# Fitting a nanobody to the sheet face of CEACAM5

The surface this nanobody covered was a stretch of beta sheet on the Ig-like V-type domain of the human cell adhesion molecule CEACAM5. Hydrophobic side chains lay across the strands, with polar and acidic groups among them and in the adjoining loops.

The target sequence: KLTIESTPFNVAEGKEVLLLVHNLPQHLFGYSWYKGERVDGNRQIIGYVIGTQQATPGPAYSGREIIYPNASLLIQNIIQNDTGFYTLHVIKSDLVNEEATGQFRVYPEL

The starting nanobody, a 126-residue VHH: QVQLVESGGALVQPGGSLRLSCAASGFTLSNYIMRWYRQAPGKEREWVAAITWDGSIKTYEDSVKGRFTISRDDARNTVYLQMNSLKPEDTAVYYCAAEKAYRVGPFFYTSGDEHWGQGTQVTVSS

The two are predicted to dock like this:
């Protein structure tokens, strides 16, 4: 099953977190990341179409996100407002989709 | 009453061509992703091709790429599968299916509920 693991789960302000993707399907059209627990275009961070190799920032893109070929998402320079849920939406080659949600919490550095 | 009716299945020799049609009635195909599936005797149904509501994205299973073409004609409320260079392993009942799609920015997701046709038999044999 498609799953998301945050590394770390508790991340210090100013550091970074990797949302690591497990069990990504083999035959994909593309994928997209969203802030929150659901797919919402107003909260899209970044989408990627495999055939064209084009990444497209969405309304929630902050410039701190890096997407990897395995769909994992790195968020750098973490701020308190980044705490919460992140949803990966995957479109397979047959245009059937899957989604998974991960989360992390931000704590301030002393 | 929502209905999909496939037609155009026939017996054809290897190397031949067929065009399948899938006509929708009781609803319009706008906002629907259309797919073709096939099922050979004793095998599980497999996906063959898909097309988005506006035709901008067309996808194919690897074994049919370059030989099959999916298209749609929304004025006739119909989806087509053009099958060229047919092989005996293409022998199957072909089904069309419709699934509502929802746009999310430049991407989309689907409802998970498909409407299915009854199927049309394609036989490729000497």
């Amino acid at each position: 099953k498609l799953t998301i693991e945050s590394t770390p789960f508790n991340v210090a302000e100013g550091k970074e977190v990797l949302l690591l993707v497990h069990n990504l399907p083999q035959h994909l059209f593309g994928y997209s990341w969203y802030k929150g627990e659901r797919v919402d275009g107003n909260r899209q961070i970044i989408g990627y179409v495999i055939g064209t190799q084009q990444a497209t920032p969405g309304p929630a893109y902050s410039g701190r996100e890096i997407i990897y070929p395995n769909a994992s998402l790195l968020i750098q320079n973490i701020i308190q407002n980044d705490t919460g849920f992140y949803t990966l939406h995957v479109i397979k080659s047959d245009l059937v989709n899957e989604e998974a949600t991960g989360q992390f919490r931000v704590y301030p550095e002393l | 009453q929502v209905q999909l009716v496939e037609s155009g299945g026939a017996l054809v020799q290897p190397g031949g061509s067929l065009r399948l049609s899938c006509a929708a009635s009781g609803f319009t195909l706008s906002n629907y992703i259309m797919r073709w599936y096939r099922q050979a005797p004793g095998k599980e149904r497999e996906w063959v091709a898909a097309i988005t509501w506006d035709g901008s994205i067309k996808t194919y299973e690897d074994s049919v790429k370059g030989r099959f073409t999916i298209s749609r004609d929304d004025a006739r409320n119909t989806v087509y599968l053009q099958m060229n260079s047919l092989k005996p392993e293409d022998t199957a009942v072909y089904y069309c299916a419709a699934e509502k799609a929802y746009r999310v920015g430049p991407f989309f997701y689907t409802s998970g509920d498909e409407h299915w046709g009854q199927g049309t038999q394609v036989t490729v044999s000497s």

All structures and outcomes here came from computation, and none was measured. Residues are numbered sequentially along each chain, without an antibody numbering scheme.

Initially, the binder's CDR1, CDR2 and framework residue W47 gathered around the target's S93, D94 and L95, while CDR3 lay across the sheet. Each variant made one change to the best design so far, called the reference, and was compared with it.

## CDR3 near the target's V39 and N97

Swapping in Y109W left the nanobody a weaker binder in the prediction. The tyrosine had only grazed the target's V39, H89 and N97, and tryptophan kept just the faint touch on N97. The binder's V104 and F107 also lost contact with the target's Y34 and S32, respectively, so the larger ring may have disturbed its neighbours.

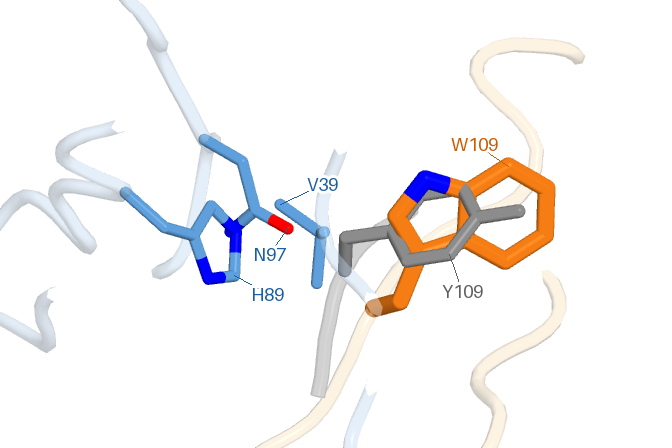
Y109W beside the target's V39, H89 and N97, with the old side chain in gray, the new one in orange and target residues in blue. Each close-up shows one of several predicted models, with close polar atoms joined by dashes; only those that persist from model to model count as bonds in the text.

## Around the target's S93 and L95

The model suggested that T59H hindered recognition of the target. Histidine preserved this CDR2 position's hydrogen bond to the backbone of target S93 and added contact with target F29. In CDR3, however, V104, F107 and F108 lost contacts, while others formed elsewhere. These mixed shifts offered no clear cause.

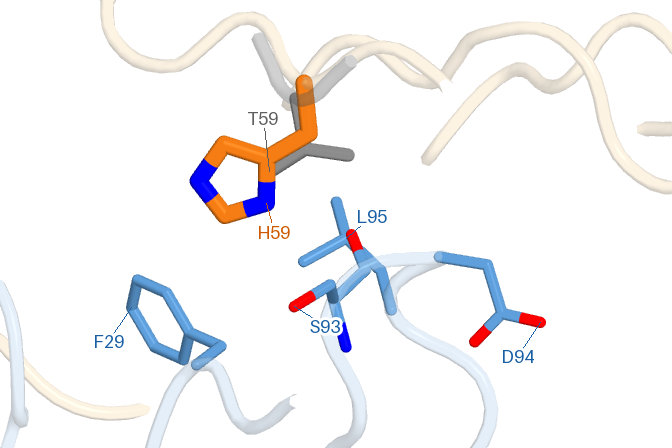
T59H with the target's F29, S93, D94 and L95.

With I33V in place, the nanobody was expected to bind about as well as before. Both side chains rested against the target's L95 from CDR1, so the smaller hydrophobic residue apparently did the same job. The starting design remained the reference.

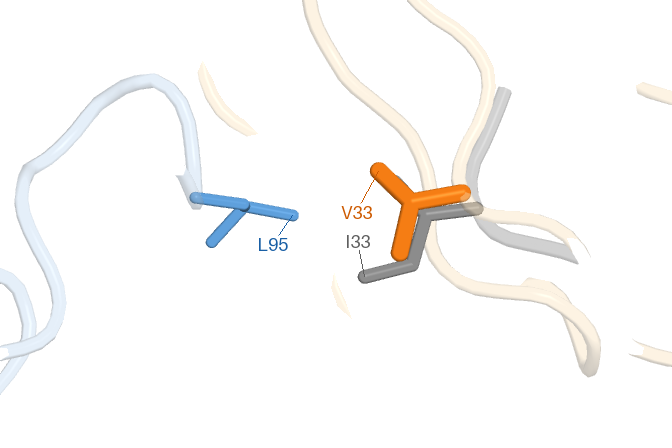
I33V next to the target's L95.

## Between the target's V39 and E99

The computed binding call for Y109T was a gain. Where tyrosine had loosely brushed the target, threonine settled against its V39. A short, branched side chain may have fitted this spot more easily than an aromatic ring. This variant became the reference.

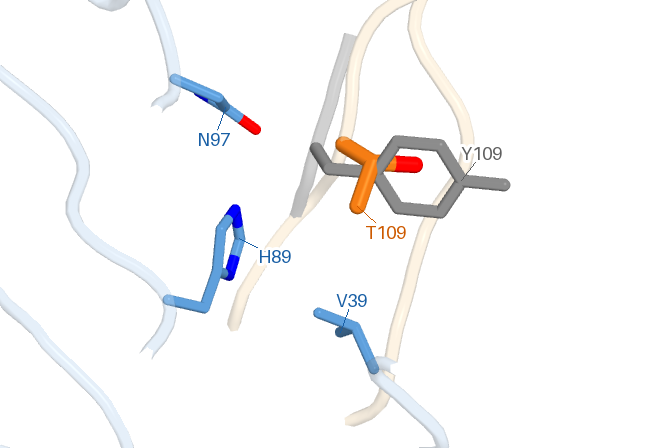
Y109T among the target's V39, H89 and N97.

Once T109K was introduced, the nanobody became a tighter binder in the model. Lysine traded threonine's contact with target V39 for a salt bridge to target E99, while the binder's F107 slipped off target G47. A long, flexible side chain ending in a positive charge is well suited to reaching a carboxylate, which probably explained the gain. K109 was carried forward.

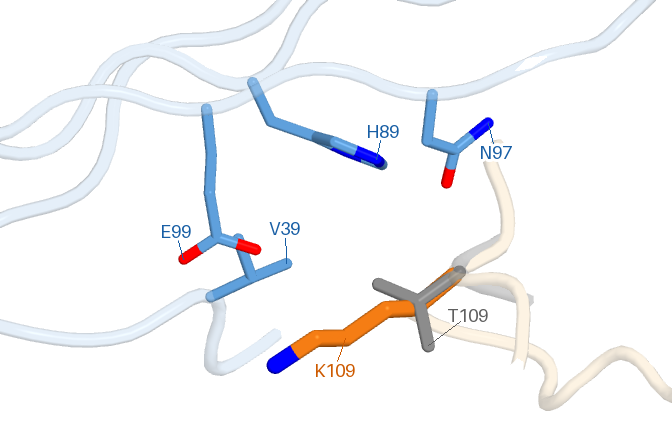
T109K with the target's V39, H89, N97 and E99.

## CDR3 across the sheet and its rim

Swapping in F108M left predicted binding about level with the reference. Phenylalanine had leaned on the target's I91 and L95, with its backbone hydrogen-bonded to target H89. Methionine only skimmed the target's H89, I91 and N97. The contacts did not explain why this looser fit was tolerated, though methionine did keep the position hydrophobic. F108 stayed.

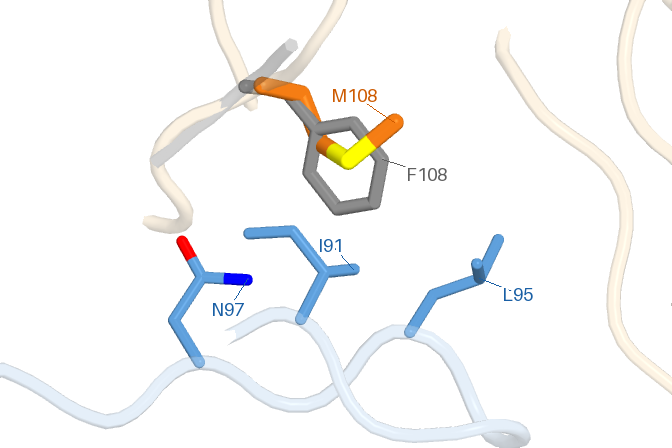
F108M near the target's I91, L95 and N97.

According to the model, F107Y impaired recognition. Phenylalanine had lain over the target's G30, Y31, S32, V49 and I91, whereas tyrosine sat against its Q44 and G47. The backbone hydrogen bond from binder F108 to target H89 also disappeared. The added hydroxyl needs both room and a polar partner, and the original site may not have offered them.

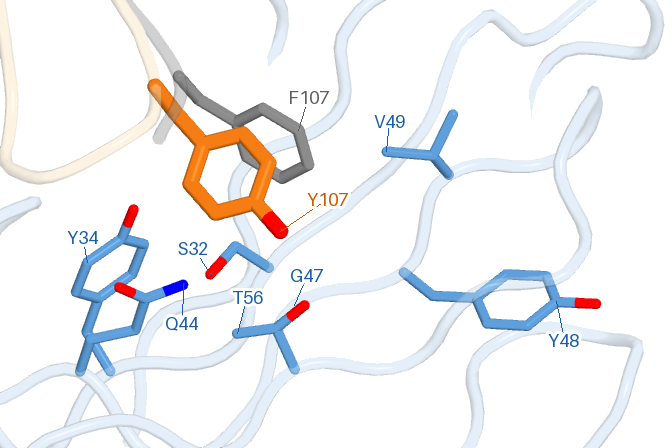
F107Y with target residues including S32, Q44, G47 and V49.

With F107M in place, modelled binding was slightly worse. Methionine held on to the target's G30, Y31 and I91 but let go of S32 and V49, and binder F108 again lost its bond to target H89. A flexible hydrophobic chain seemed only a partial substitute for the flat ring, and F107 was retained.

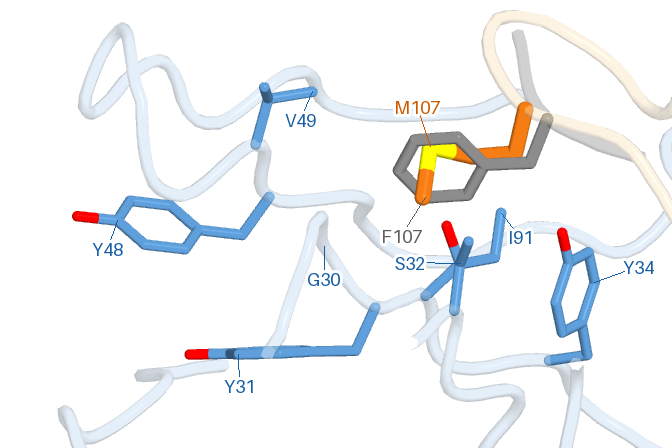
F107M with target residues including G30, Y31, S32, V49 and I91.

For V104D, the predicted result was a loss of binding. Valine had nestled against the target's Y34 and V39, and aspartate exchanged those contacts for a hydrogen bond to the backbone of target G41. Binder T110 gained a hydrogen bond to target N97, but the binder's K109 salt bridge and F108 backbone bond both vanished. A carboxylate was probably a poor match for a hydrophobic spot next to the target's acidic D40.

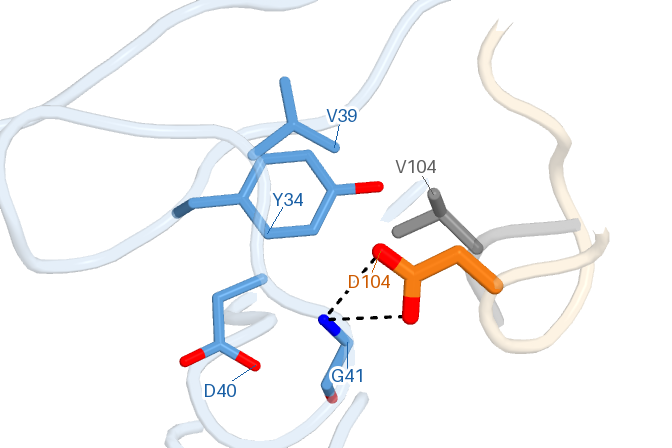
V104D beside the target's Y34, V39, D40 and G41.

Once F108H was made, the nanobody was predicted to bind more weakly. Histidine gave up the contacts with target I91 and L95, and its backbone bonded to target N97 instead of H89. Since methionine had loosened the same contacts at no evident cost, the likelier problem was histidine's polarity beside these aliphatic side chains.

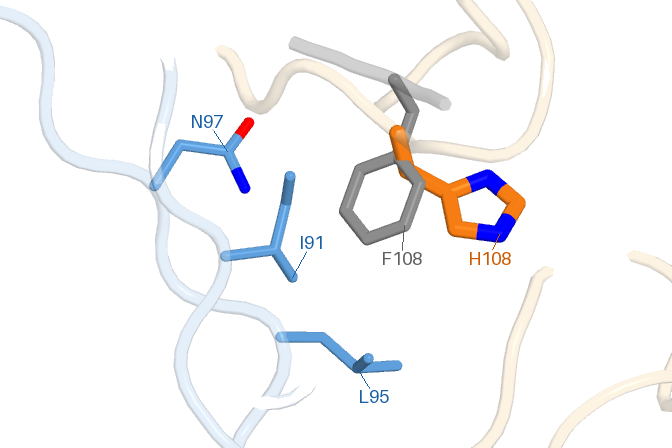
F108H near the target's I91, L95 and N97.

Swapping in F107W gave a nanobody expected to bind much like the reference. Tryptophan covered everything phenylalanine had and extended to the target's F29, G47 and Y48, while binder V104 lost touch with target Y34. The site evidently had room for a larger aromatic ring, but the wider footprint brought no advantage, and the change was not kept.

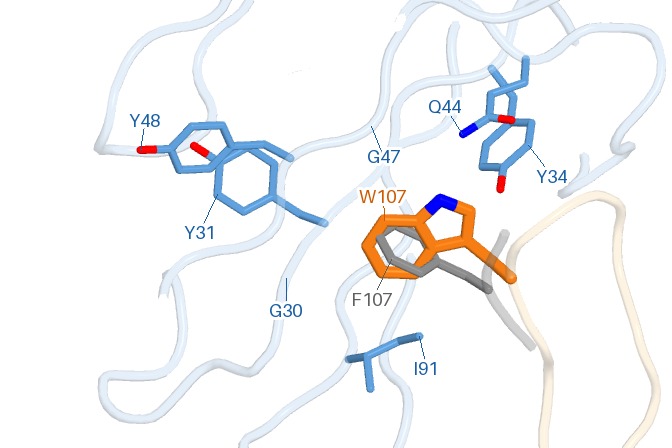
F107W with target residues including G30, Y31, G47, Y48 and I91.

The model indicated that T110D severely hindered recognition. Aspartate kept threonine's backbone hydrogen bond and close contact with target N97, and even added a bond to that residue's backbone. Binder F108 lost its bond to target H89, but the contacts hardly accounted for so large a drop. One possibility was the cost of bringing a negative charge toward a surface already carrying D94 and E99. The reference still differed from the start only by Y109K.

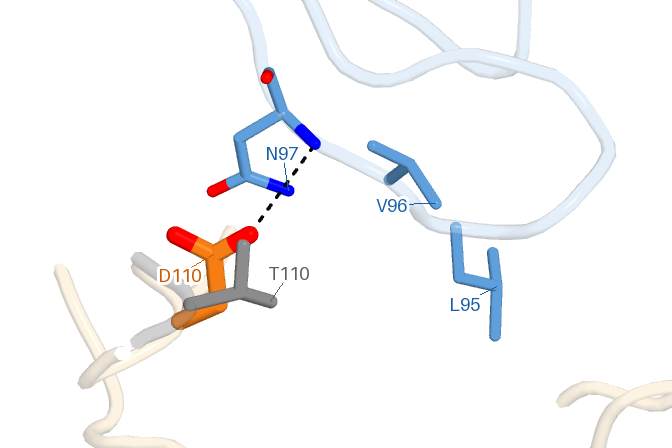
T110D alongside the target's L95, V96 and N97.

## CDR3 from the target's Q44 to its E99

With P106T in place, the nanobody was predicted to bind better. Proline had simply rested against the target's Q44. Threonine hydrogen-bonded to it through both backbone and side chain and also touched target G47, although binder T110 lost its backbone bond to target N97. Unlike proline, threonine has a backbone NH and a hydroxyl, which likely made it a better partner for the glutamine amide. T106 joined K109 in the reference.

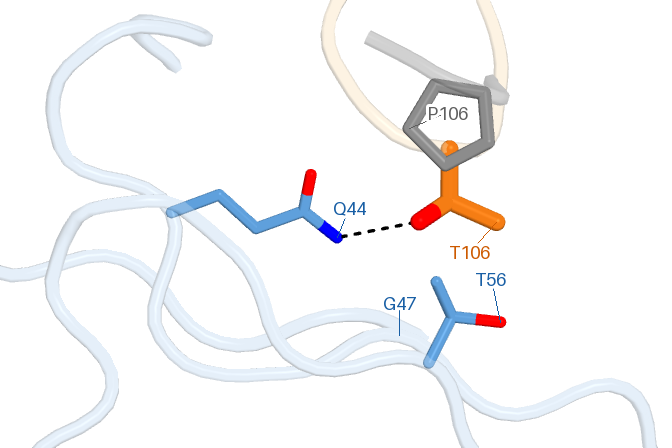
P106T with the target's Q44, G47 and T56.

The computed call for T110S was essentially no change in binding. In the new reference, threonine made only glancing contact with the target's L95 and N97, and serine brushed N97 alone. The missing methyl group appeared to matter little, and T110 stayed.

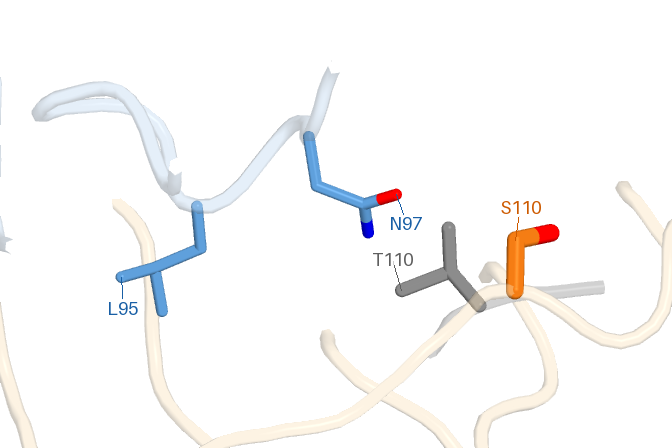
T110S beside the target's L95 and N97.

Once K109V was introduced, the nanobody became a far weaker binder in the prediction. Lysine in this reference both touched target V39 and paired with target E99, and valine kept only the V39 contact. The hydrogen bonds from binder T106 to target Q44 disappeared too, suggesting that removing the salt bridge unsettled more of the loop.

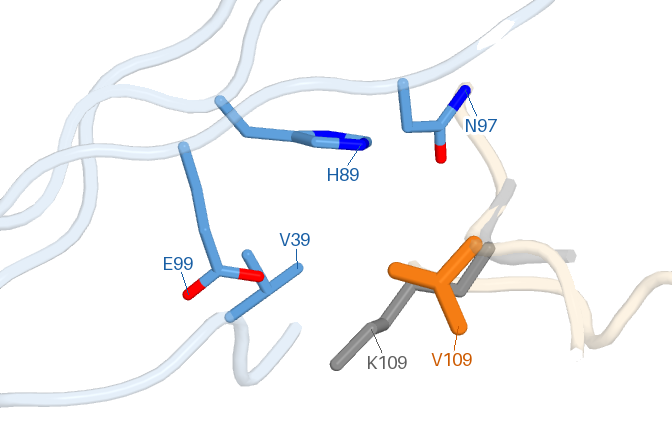
K109V among the target's V39, H89, N97 and E99.

Swapping in F107M, this time alongside T106, weakened predicted binding. Methionine reached the target's G47 and Y48 but surrendered phenylalanine's contacts with its F29 and S32. Binder F108 lost its backbone bond to target H89, and binder K109 parted from target V39. As before, a flat ring seemed to suit this part of the sheet better.

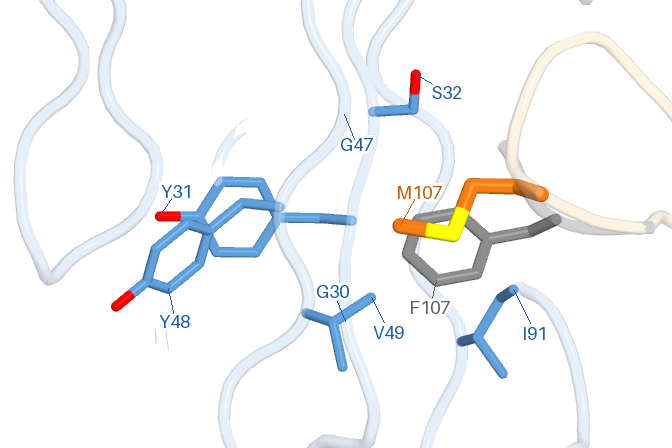
F107M with target residues including G30, S32, G47, Y48 and V49.

The model suggested that T106N reduced recognition of the target. Asparagine only grazed the target's Q44 and T56, without threonine's hydrogen bonds to Q44 or its contact with G47. Polarity alone was apparently insufficient, since a hydrogen-bonding group also has to sit at a suitable distance and angle.

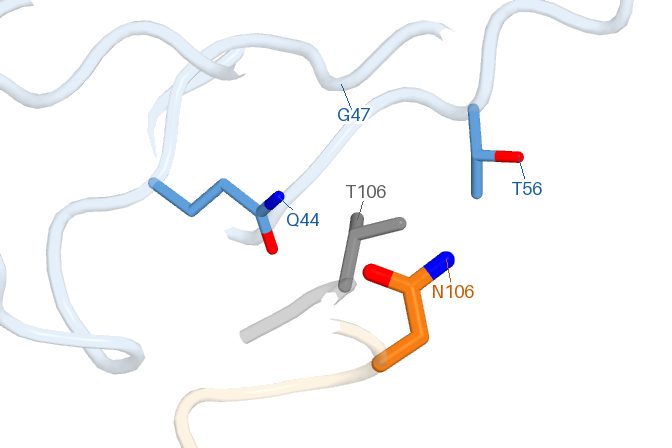
T106N near the target's Q44, G47 and T56.

With K109R in place, expected binding was about the same. Arginine reproduced both lysine's contact with target V39 and its salt bridge to target E99. This supported the idea that a positive charge on a long side chain was what counted here. The reference kept lysine.

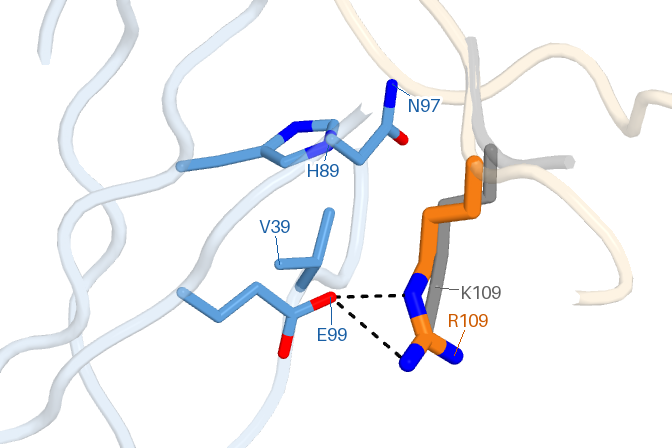
K109R with the target's V39, H89, N97 and E99.

## CDR2 between the target's F29 and L95

The predicted binding call for I57F was a large loss. Isoleucine had touched both F29 and L95 on the target, whereas phenylalanine reached only F29. The binder's F107 also lost contact with that residue, and its K109 drew away from target V39. The rigid ring may have crowded a space that isoleucine filled neatly, and the change was dropped.

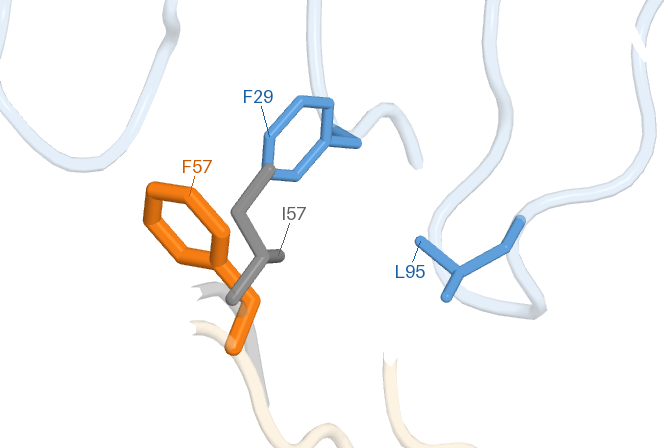
I57F beside the target's F29 and L95.

## The interface as a whole

The best design overall carried P106T/Y109K, with the lysine reached by way of threonine. It was predicted to bind far better than the starting nanobody, and its interface was modelled with confidence.

Its sequence: QVQLVESGGALVQPGGSLRLSCAASGFTLSNYIMRWYRQAPGKEREWVAAITWDGSIKTYEDSVKGRFTISRDDARNTVYLQMNSLKPEDTAVYYCAAEKAYRVGTFFKTSGDEHWGQGTQVTVSS

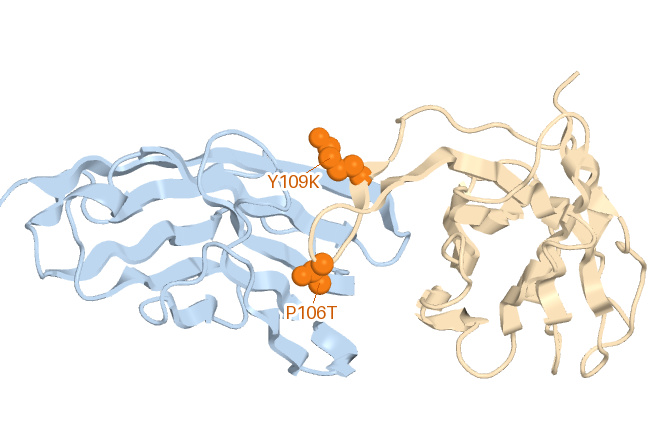
The whole final complex, with the target in pale blue, the binder in pale orange and the P106T/Y109K side chains as orange spheres.

## What this surface asked of a binder

The predictions favored a hydrophobic centre in CDR3 with a polar anchor on either side. Binder position 107 did best with phenylalanine or tryptophan over the target's G30, Y31, S32, V49 and I91, and position 108 with phenylalanine or methionine near target I91. On one side, threonine at 106 supplied hydrogen bonds to target Q44. On the other, lysine or arginine at 109 supplied a salt bridge to target E99.

Around that centre, the models favored compact aliphatic residues: valine at 104 against target V39, isoleucine at 57 between target F29 and L95, and isoleucine or valine at 33 against L95. Threonine was preferred to histidine at 59, and threonine or serine served at 110. The binder's R35, W47 and A50 also met the target's S93 to L95 stretch, but they were never varied, so their preferences remained unknown.

The predictions argued against aspartate at 104 or 110, asparagine at 106, tyrosine or methionine at 107, histidine at 108, and aromatic bulk at 57 or 109. The steepest predicted losses came from replacing the positive charge at 109 with valine, adding a negative charge at 110, and putting phenylalanine at 57.